The target is an anti-sigma factor from Streptomyces, possibly just one domain of it, with the sequence: SLAAAVFFAGIAAWQHQESQDAMQQAQQAEQHLDEVSTVLAAPDARAVHGRATNGALTTVVSSARQNQAVFTATGLPAPAPGTTYQLWLDHDGTMQPAGFIHADGTVPLDGDPADATAVGLTLEPSAGSPRPTTSPLLLLALPA

The starting binder is a nanobody (VHH), numbered sequentially along its chain: EVQLVESGGGLVQAGGSLRLSCVASGIDISDDFLAWYRQPPGNERDWVATITGGITVYADSVKGRFTVSRDNAKNTLYLQMNSLEPEDTATYYCWDNDNLIWGQGTLVTVSS

Here is the predicted structure of the unmutated complex.
Amino acid sequence: SLAAAVFFAGIAAWQHQESQDAMQQAQQAEQHLDEVSTVLAAPDARAVHGRATNGALTTVVSSARQNQAVFTATGLPAPAPGTTYQLWLDHDGTMQPAGFIHADGTVPLDGDPADATAVGLTLEPSAGSPRPTTSPLLLLALPA
Amino acid sequence: EVQLVESGGGLVQAGGSLRLSCVASGIDISDDFLAWYRQPPGNERDWVATITGGITVYADSVKGRFTVSRDNAKNTLYLQMNSLEPEDTATYYCWDNDNLIWGQGTLVTVSS
Repeated sequence: SLAAAVFFAGIAAWQHQESQDAMQQAQQAEQHLDEVSTVLAAPDARAVHGRATNGALTTVVSSARQNQAVFTATGLPAPAPGTTYQLWLDHDGTMQPAGFIHADGTVPLDGDPADATAVGLTLEPSAGSPRPTTSPLLLLALPA
Repeated sequence: EVQLVESGGGLVQAGGSLRLSCVASGIDISDDFLAWYRQPPGNERDWVATITGGITVYADSVKGRFTVSRDNAKNTLYLQMNSLEPEDTATYYCWDNDNLIWGQGTLVTVSS
């Protein structure tokens, strides 16, 4: 009947939307992985290791030639509700927003690491902050 | 005995300057992750500044007015506070993250 046809068309439209959302998430994950892989494979890649004050083990891998860096963390405690971990690039004493890490894993750093002196990590409100509002959990000097 | 002792607090008029010291005993703080915090009367303890290695970071409310530094020979952390405002009135504490210890605090009062 017409009512059944309209009902099944609605289900198909909702399923198509869910498939489109999943494909977009998969494409973003692939781009993220490609960016990370490119930095890790760079012939001039350098790694700096650190331990955050909350116990997380961290690594920054940077390529000056590609002007790219990635941040890896393991052992990140779950942030308190309403907060997240924000990453920073320090340019001559000015901490510039460089993205987020919400859980253990590897993320690319936003911005221009070639001119940065350090990577910072802080706990910030979930929307992020334009400047650090809490003491850094980590400050890692980048190779010159 | 391991301790941090702050000094240099006092009463100062708005626009004035103070230098706070935090002297460590029983530990070497030369390469430690160190911070200054402050607790305004009736309020929670707020982050002020952090120093580790050669890197310093400041809370937005004090950037440009306060400078954190250390003197390895004296095993001392400093906070130079310039252009003080009444809102800077607080008890100031030093924190050593490597040893997980607080100082006892030094009171700064800024009058208008």

Every structure and every effect on binding here comes from a prediction, so each is a reasoned guess rather than a measurement.

Good or bad for predicted binding: F33->T?

Result: Bad, by a wide margin. In the starting design, our template, F33 of CDR1 rests against target T53 and P136. With threonine there, the model cannot place the nanobody reliably. A short, polar side chain may be a poor substitute for the ring's nonpolar surface.

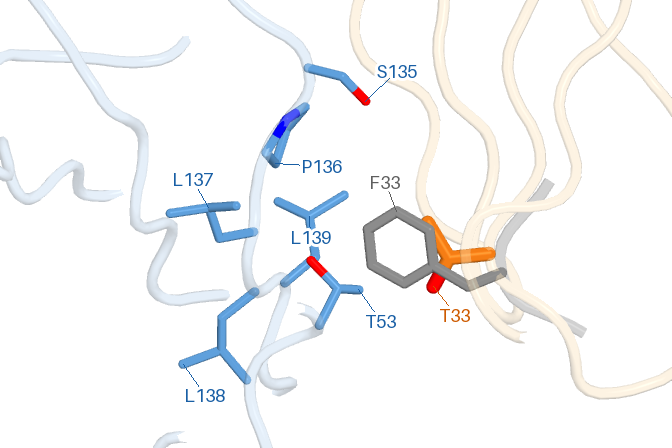
F33->T near target T53 and S135 to L139, with the old side chain in gray, the new one in orange and target residues in blue. Here and below, any dashes link polar atoms that lie close in one sampled model; the text follows the consensus of the predictions, so the two can differ.

Does F33->V/T50->P/T52->D/N97->K leave the predicted affinity intact?

Result: No, it drops steeply, and no dependable complex emerges. All four positions touch the target in the template. Besides F33, CDR2's T50 hydrogen bonds to target S135 and lies against P136, its neighbor T52 meets target L139, and CDR3's N97 meets target T53. Proline cannot supply T50's hydroxyl, and two new charges could be costly to bury, but we cannot single out a cause.

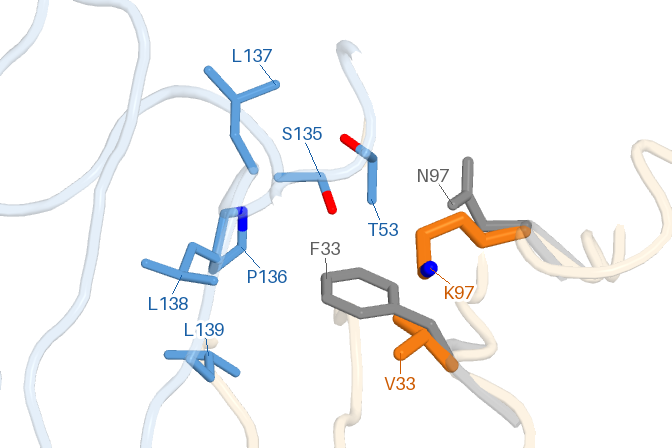
F33->V and N97->K, laid onto the template's pose, near target T53 and S135 to L139.

Is it correct to say that D98->T is predicted to outperform the template?

Result: Incorrect; it falls far behind, with no trustworthy binding mode. D98, in CDR3, has no consistent contact with the target, so the contacts do not explain this. Perhaps the aspartate helps shape its own loop.

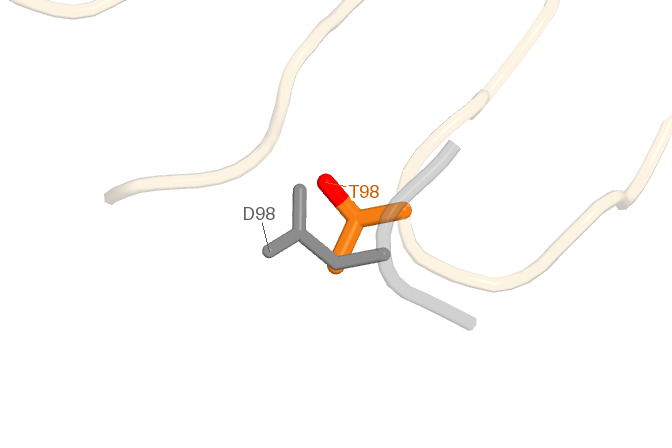
D98->T, with no target residue close enough to be drawn.

Is the computed effect of N97->S on affinity positive, negative, or null?

Result: Strongly negative. The binder's N97 leans on target T53, whereas the serine variant finds no convincing placement. Serine is still polar, but it is shorter and lacks the amide, so reach may matter here.

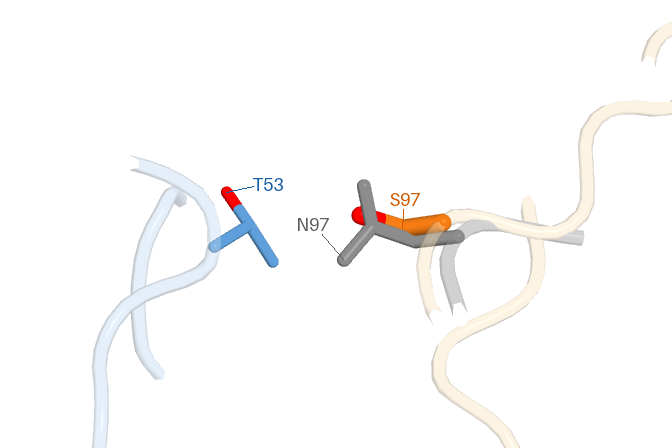
N97->S beside target T53.

Suppose we can only afford variants predicted to improve binding. Does F33->G/I55->L qualify?

Result: It doesn't; predicted binding goes down. Glycine gives up the ring's contacts with target T53 and P136. In CDR2, L55 keeps target L139 and A141 but loses A118, which I55 reached. The nanobody also shifts, and its framework W47 loses target T133. The gap left at binder position 33 is a plausible cause, though this variant alone cannot establish it.

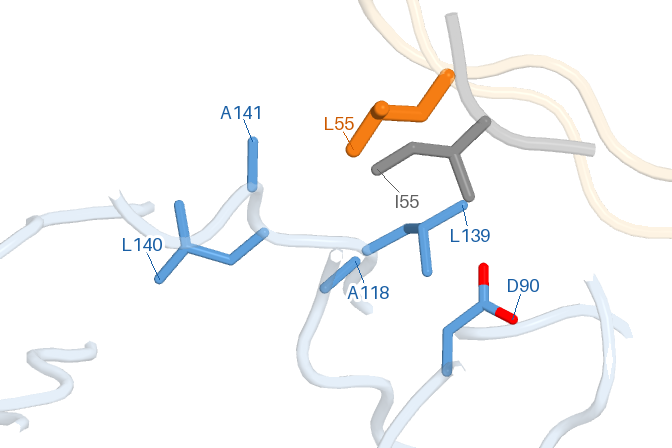
I55->L near target D90, A118 and L139 to A141.

Good or bad for predicted binding: F33->M/I55->L?

Result: Good, and this variant becomes the template. The binder's M33 holds on to target T53 while letting go of P136, and L55 covers target A118, L139 and A141, as isoleucine did. Framework D60, already in a salt bridge with target R131 at the start, now packs against it.

Only position 33 differs from the previous variant, so methionine clearly beats glycine, perhaps because its flexible, nonpolar chain fills the space. How the gain over the start divides between the two mutations remains open.

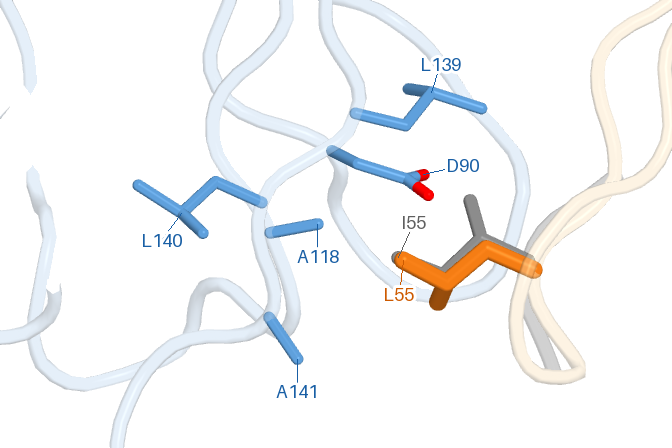
I55->L beside target A118, L139, L140 and A141, with D90 also drawn.

Does N97->Q leave the predicted affinity intact?

Result: No, it actually increases, and Q97 joins the template. Where asparagine simply touched target T53, glutamine keeps that contact and hydrogen bonds to target T53, S135 and the backbone of P136. The binder's M33 also gains target L138, and framework Y37 gains target S135.

This is a single mutation, so the credit is its own. One extra methylene seems to carry the amide within reach of polar partners on two target loops, which fits the poor showing of the shorter serine.

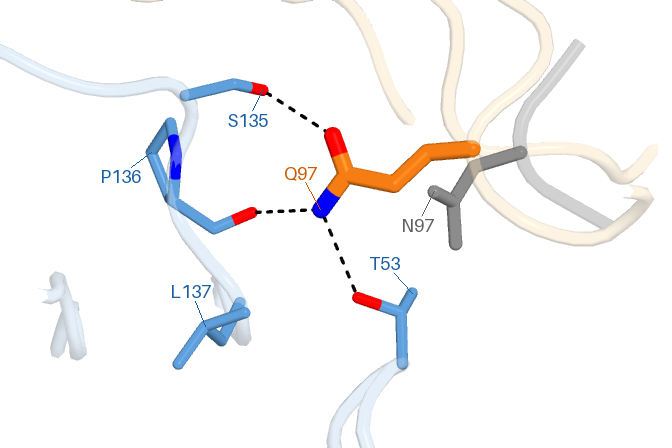
N97->Q near target T53, S135, P136 and L137.

Is it correct to say that M33->I/T52->D/V57->A/Q97->N outperforms the template in predicted binding?

Result: Incorrect; the two are on par, and the template stays. I33 keeps target T53 but loses L138. N97 retains its contact with target T53 and the backbone bond to P136, but not the bonds to T53 and S135. In CDR2, A57 touches target L139 instead of valine's M95 and P136, while framework W47 loses target T133.

In return, D52 stays against target L139 and adds a hydrogen bond to its backbone. Binder L55, K63 and D98 pick up packing with target L140, G93 and T53, respectively. Gains and losses may cancel, so we cannot call each mutation harmless.

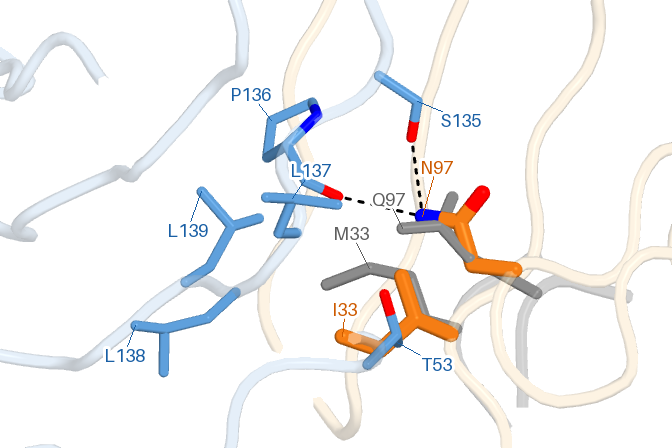
Q97->N and M33->I near target T53 and S135 to L139.

Is the modelled effect of A35->G/T50->E/T52->S/D98->V positive, negative, or null?

Result: Negative, and heavily so; the model settles on no reliable complex. In the template, CDR1's A35 only grazes target S135, and D98 only grazes target T53. Binder T50 bonds to target S135 beside P136, a spot that may not suit a longer, charged glutamate, and serine at 52 offers target L139 less nonpolar surface. Replacing D98 was already damaging by itself, so there are several suspects.

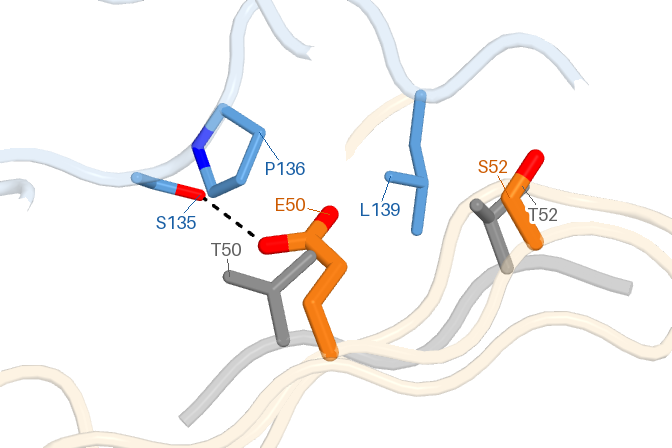
T50->E and T52->S near target S135, P136 and L139.

If our budget covers only predicted improvements, does A35->P/T52->L qualify?

Result: It doesn't; predicted binding falls sharply, with no credible docked arrangement. Leucine looks a reasonable partner for target L139, which binder T52 touches. Binder A35 hardly meets target S135, but proline removes a backbone hydrogen bond donor and could distort the nanobody's fold. Neither mutation is tested alone.

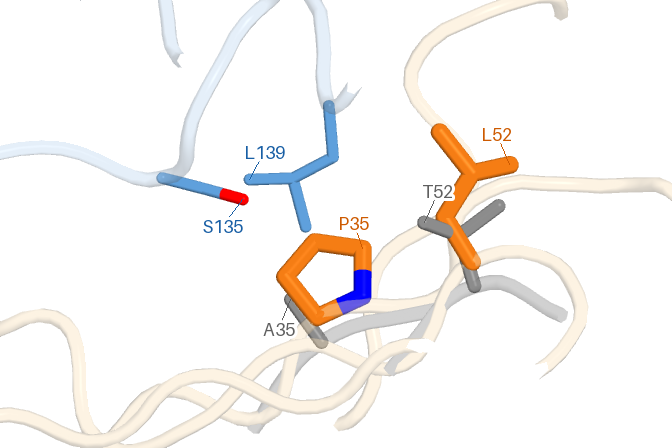
T52->L and A35->P near target S135 and L139.

Good or bad for predicted binding: T52->Y/G54->D/L55->I/L100->D?

Result: Good, and all four mutations enter the template. Y52 lies against target L139 as threonine did, possibly covering more of it with its ring. I55 keeps target L139 and A141 but drops A118, and binder M33 now reaches target L139 too.

Positions 54 in CDR2 and 100 in CDR3 make no lasting target contact before or after, so any contribution from the aspartates is probably indirect. The contacts explain this gain only partly, and no single mutation can claim it.

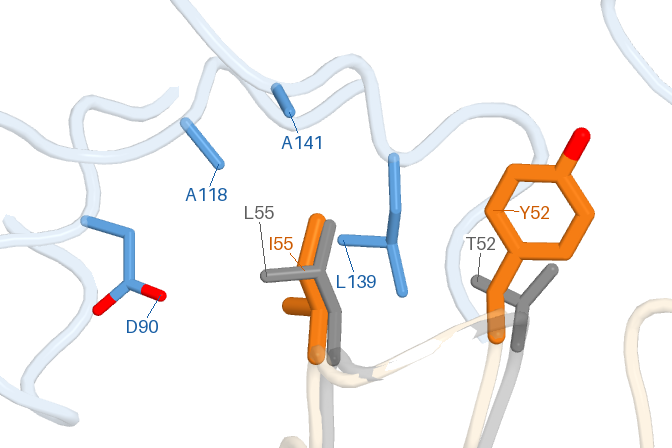
L55->I and T52->Y near target D90, A118, L139 and A141.

Does M33->W leave the predicted affinity intact?

Result: No, it drops a long way. The template's M33 spans target T53, L137, L138 and L139. Tryptophan keeps T53 and L138 and adds P136, but loses L137 and L139. In CDR2, Y52 also comes away from target L139, and I55 from target A141. The rigid double ring probably cannot follow the run of leucines as methionine does, and may prop its neighbors off the surface.

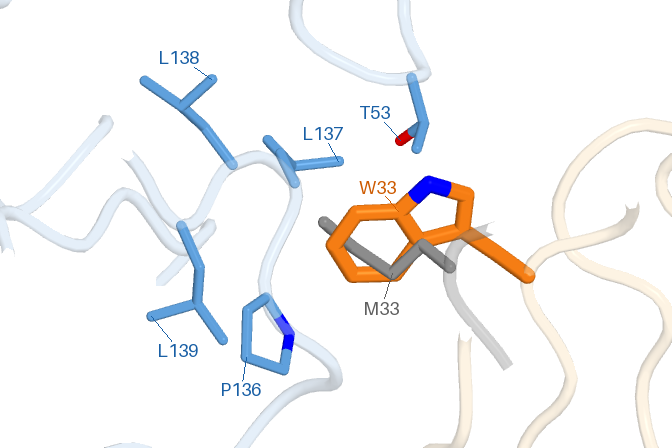
M33->W near target T53 and P136 to L139.

Is it correct to say that A35->G/I55->G/V57->S/D98->E is predicted to outperform the template?

Result: Incorrect; it does far worse, and its position on the target is uncertain. Binder I55 normally covers target L139 and A141, and V57 covers target M95, P136 and L139. Glycine and serine strip much of the nonpolar surface from that patch, a likely cost. The changes at A35 and D98, which only brush target S135 and T53, may contribute too.

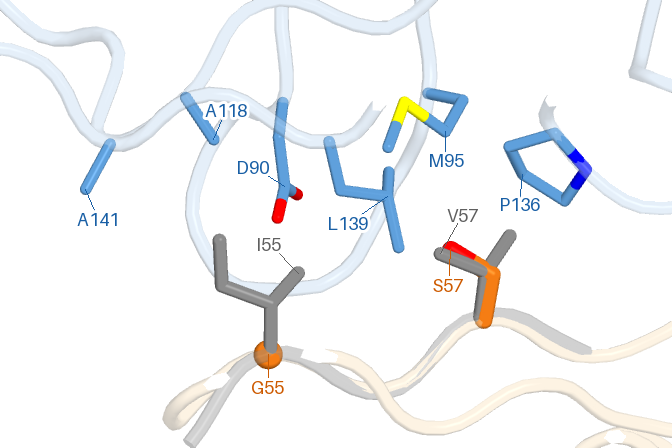
V57->S and I55->G, laid onto the template's pose, near target D90, M95, A118, P136, L139 and A141.

Is the computed effect of T50->N/I55->L positive, negative, or null?

Result: Negative. N50 still touches target S135 and P136, but threonine's hydrogen bond to S135 is gone. L55 adds target A118 to L139 and A141, while binder M33 loses target L137. Leucine at 55 served in earlier templates, so the missing bond is the likelier cause, although the pair is not separated.

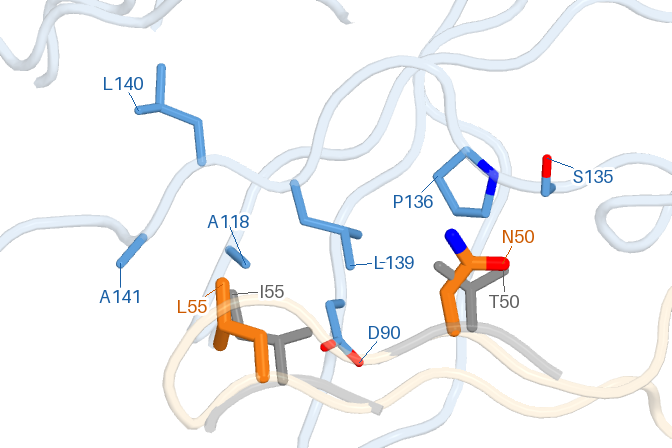
I55->L and T50->N near target D90, A118, S135, P136 and L139 to A141.

With room in the budget only for predicted gains, does Y52->W/I55->V qualify?

Result: It doesn't; predicted binding goes down substantially. W52 meets target L139 just as tyrosine does, and V55 keeps L139 while trading target A141 for A118. Such modest contact changes do not account for so large a fall. Extra bulk at 52 or shorter reach at 55 could be responsible.

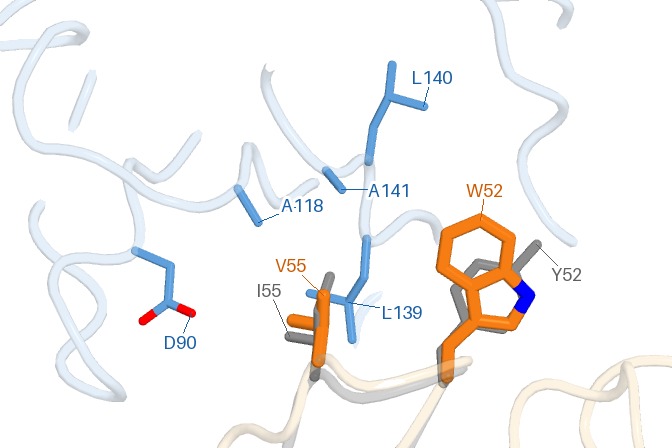
I55->V and Y52->W near target D90, A118 and L139 to A141.

The best design overall therefore carries F33->M/T52->Y/G54->D/N97->Q/L100->D, with position 55 back at isoleucine. It is predicted to bind far better than the start, through a confidently modelled interface: EVQLVESGGGLVQAGGSLRLSCVASGIDISDDMLAWYRQPPGNERDWVATIYGDITVYADSVKGRFTVSRDNAKNTLYLQMNSLEPEDTATYYCWDQDNDIWGQGTLVTVSS

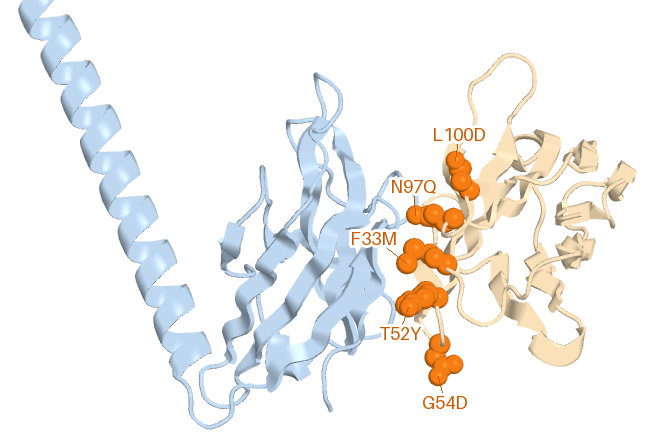
The final complex, with the target in pale blue, the binder in pale orange and side chains that differ from the start as orange spheres.

What, then, does this target want from a binder? The predictions favor nonpolar cover for its strand residues L137 to L139, A141 and M95. A flexible methionine at binder position 33 does this well, together with isoleucine or leucine at 55, valine at 57 and tyrosine at 52, though aspartate at 52 is tolerated in one combination.

On the target's loops, they favor well-placed hydrogen bonds: glutamine at binder 97 for target T53, S135 and the P136 backbone, and threonine at binder 50 for target S135. The framework, never mutated here, also carries the interface. Its W47 lies along target P132 to P136, Y37 bonds to the S135 backbone, D60 meets R131, and K63 bonds to T94 and the G93 backbone.

The predictions argue against threonine, glycine or tryptophan at binder position 33, serine at 97, and threonine at 98, even though D98 hardly touches the target. With less certainty, since these changes come only in combinations, they also discourage replacing binder A35 or T50, putting tryptophan at 52, or stripping the nonpolar side chains from 55 and 57.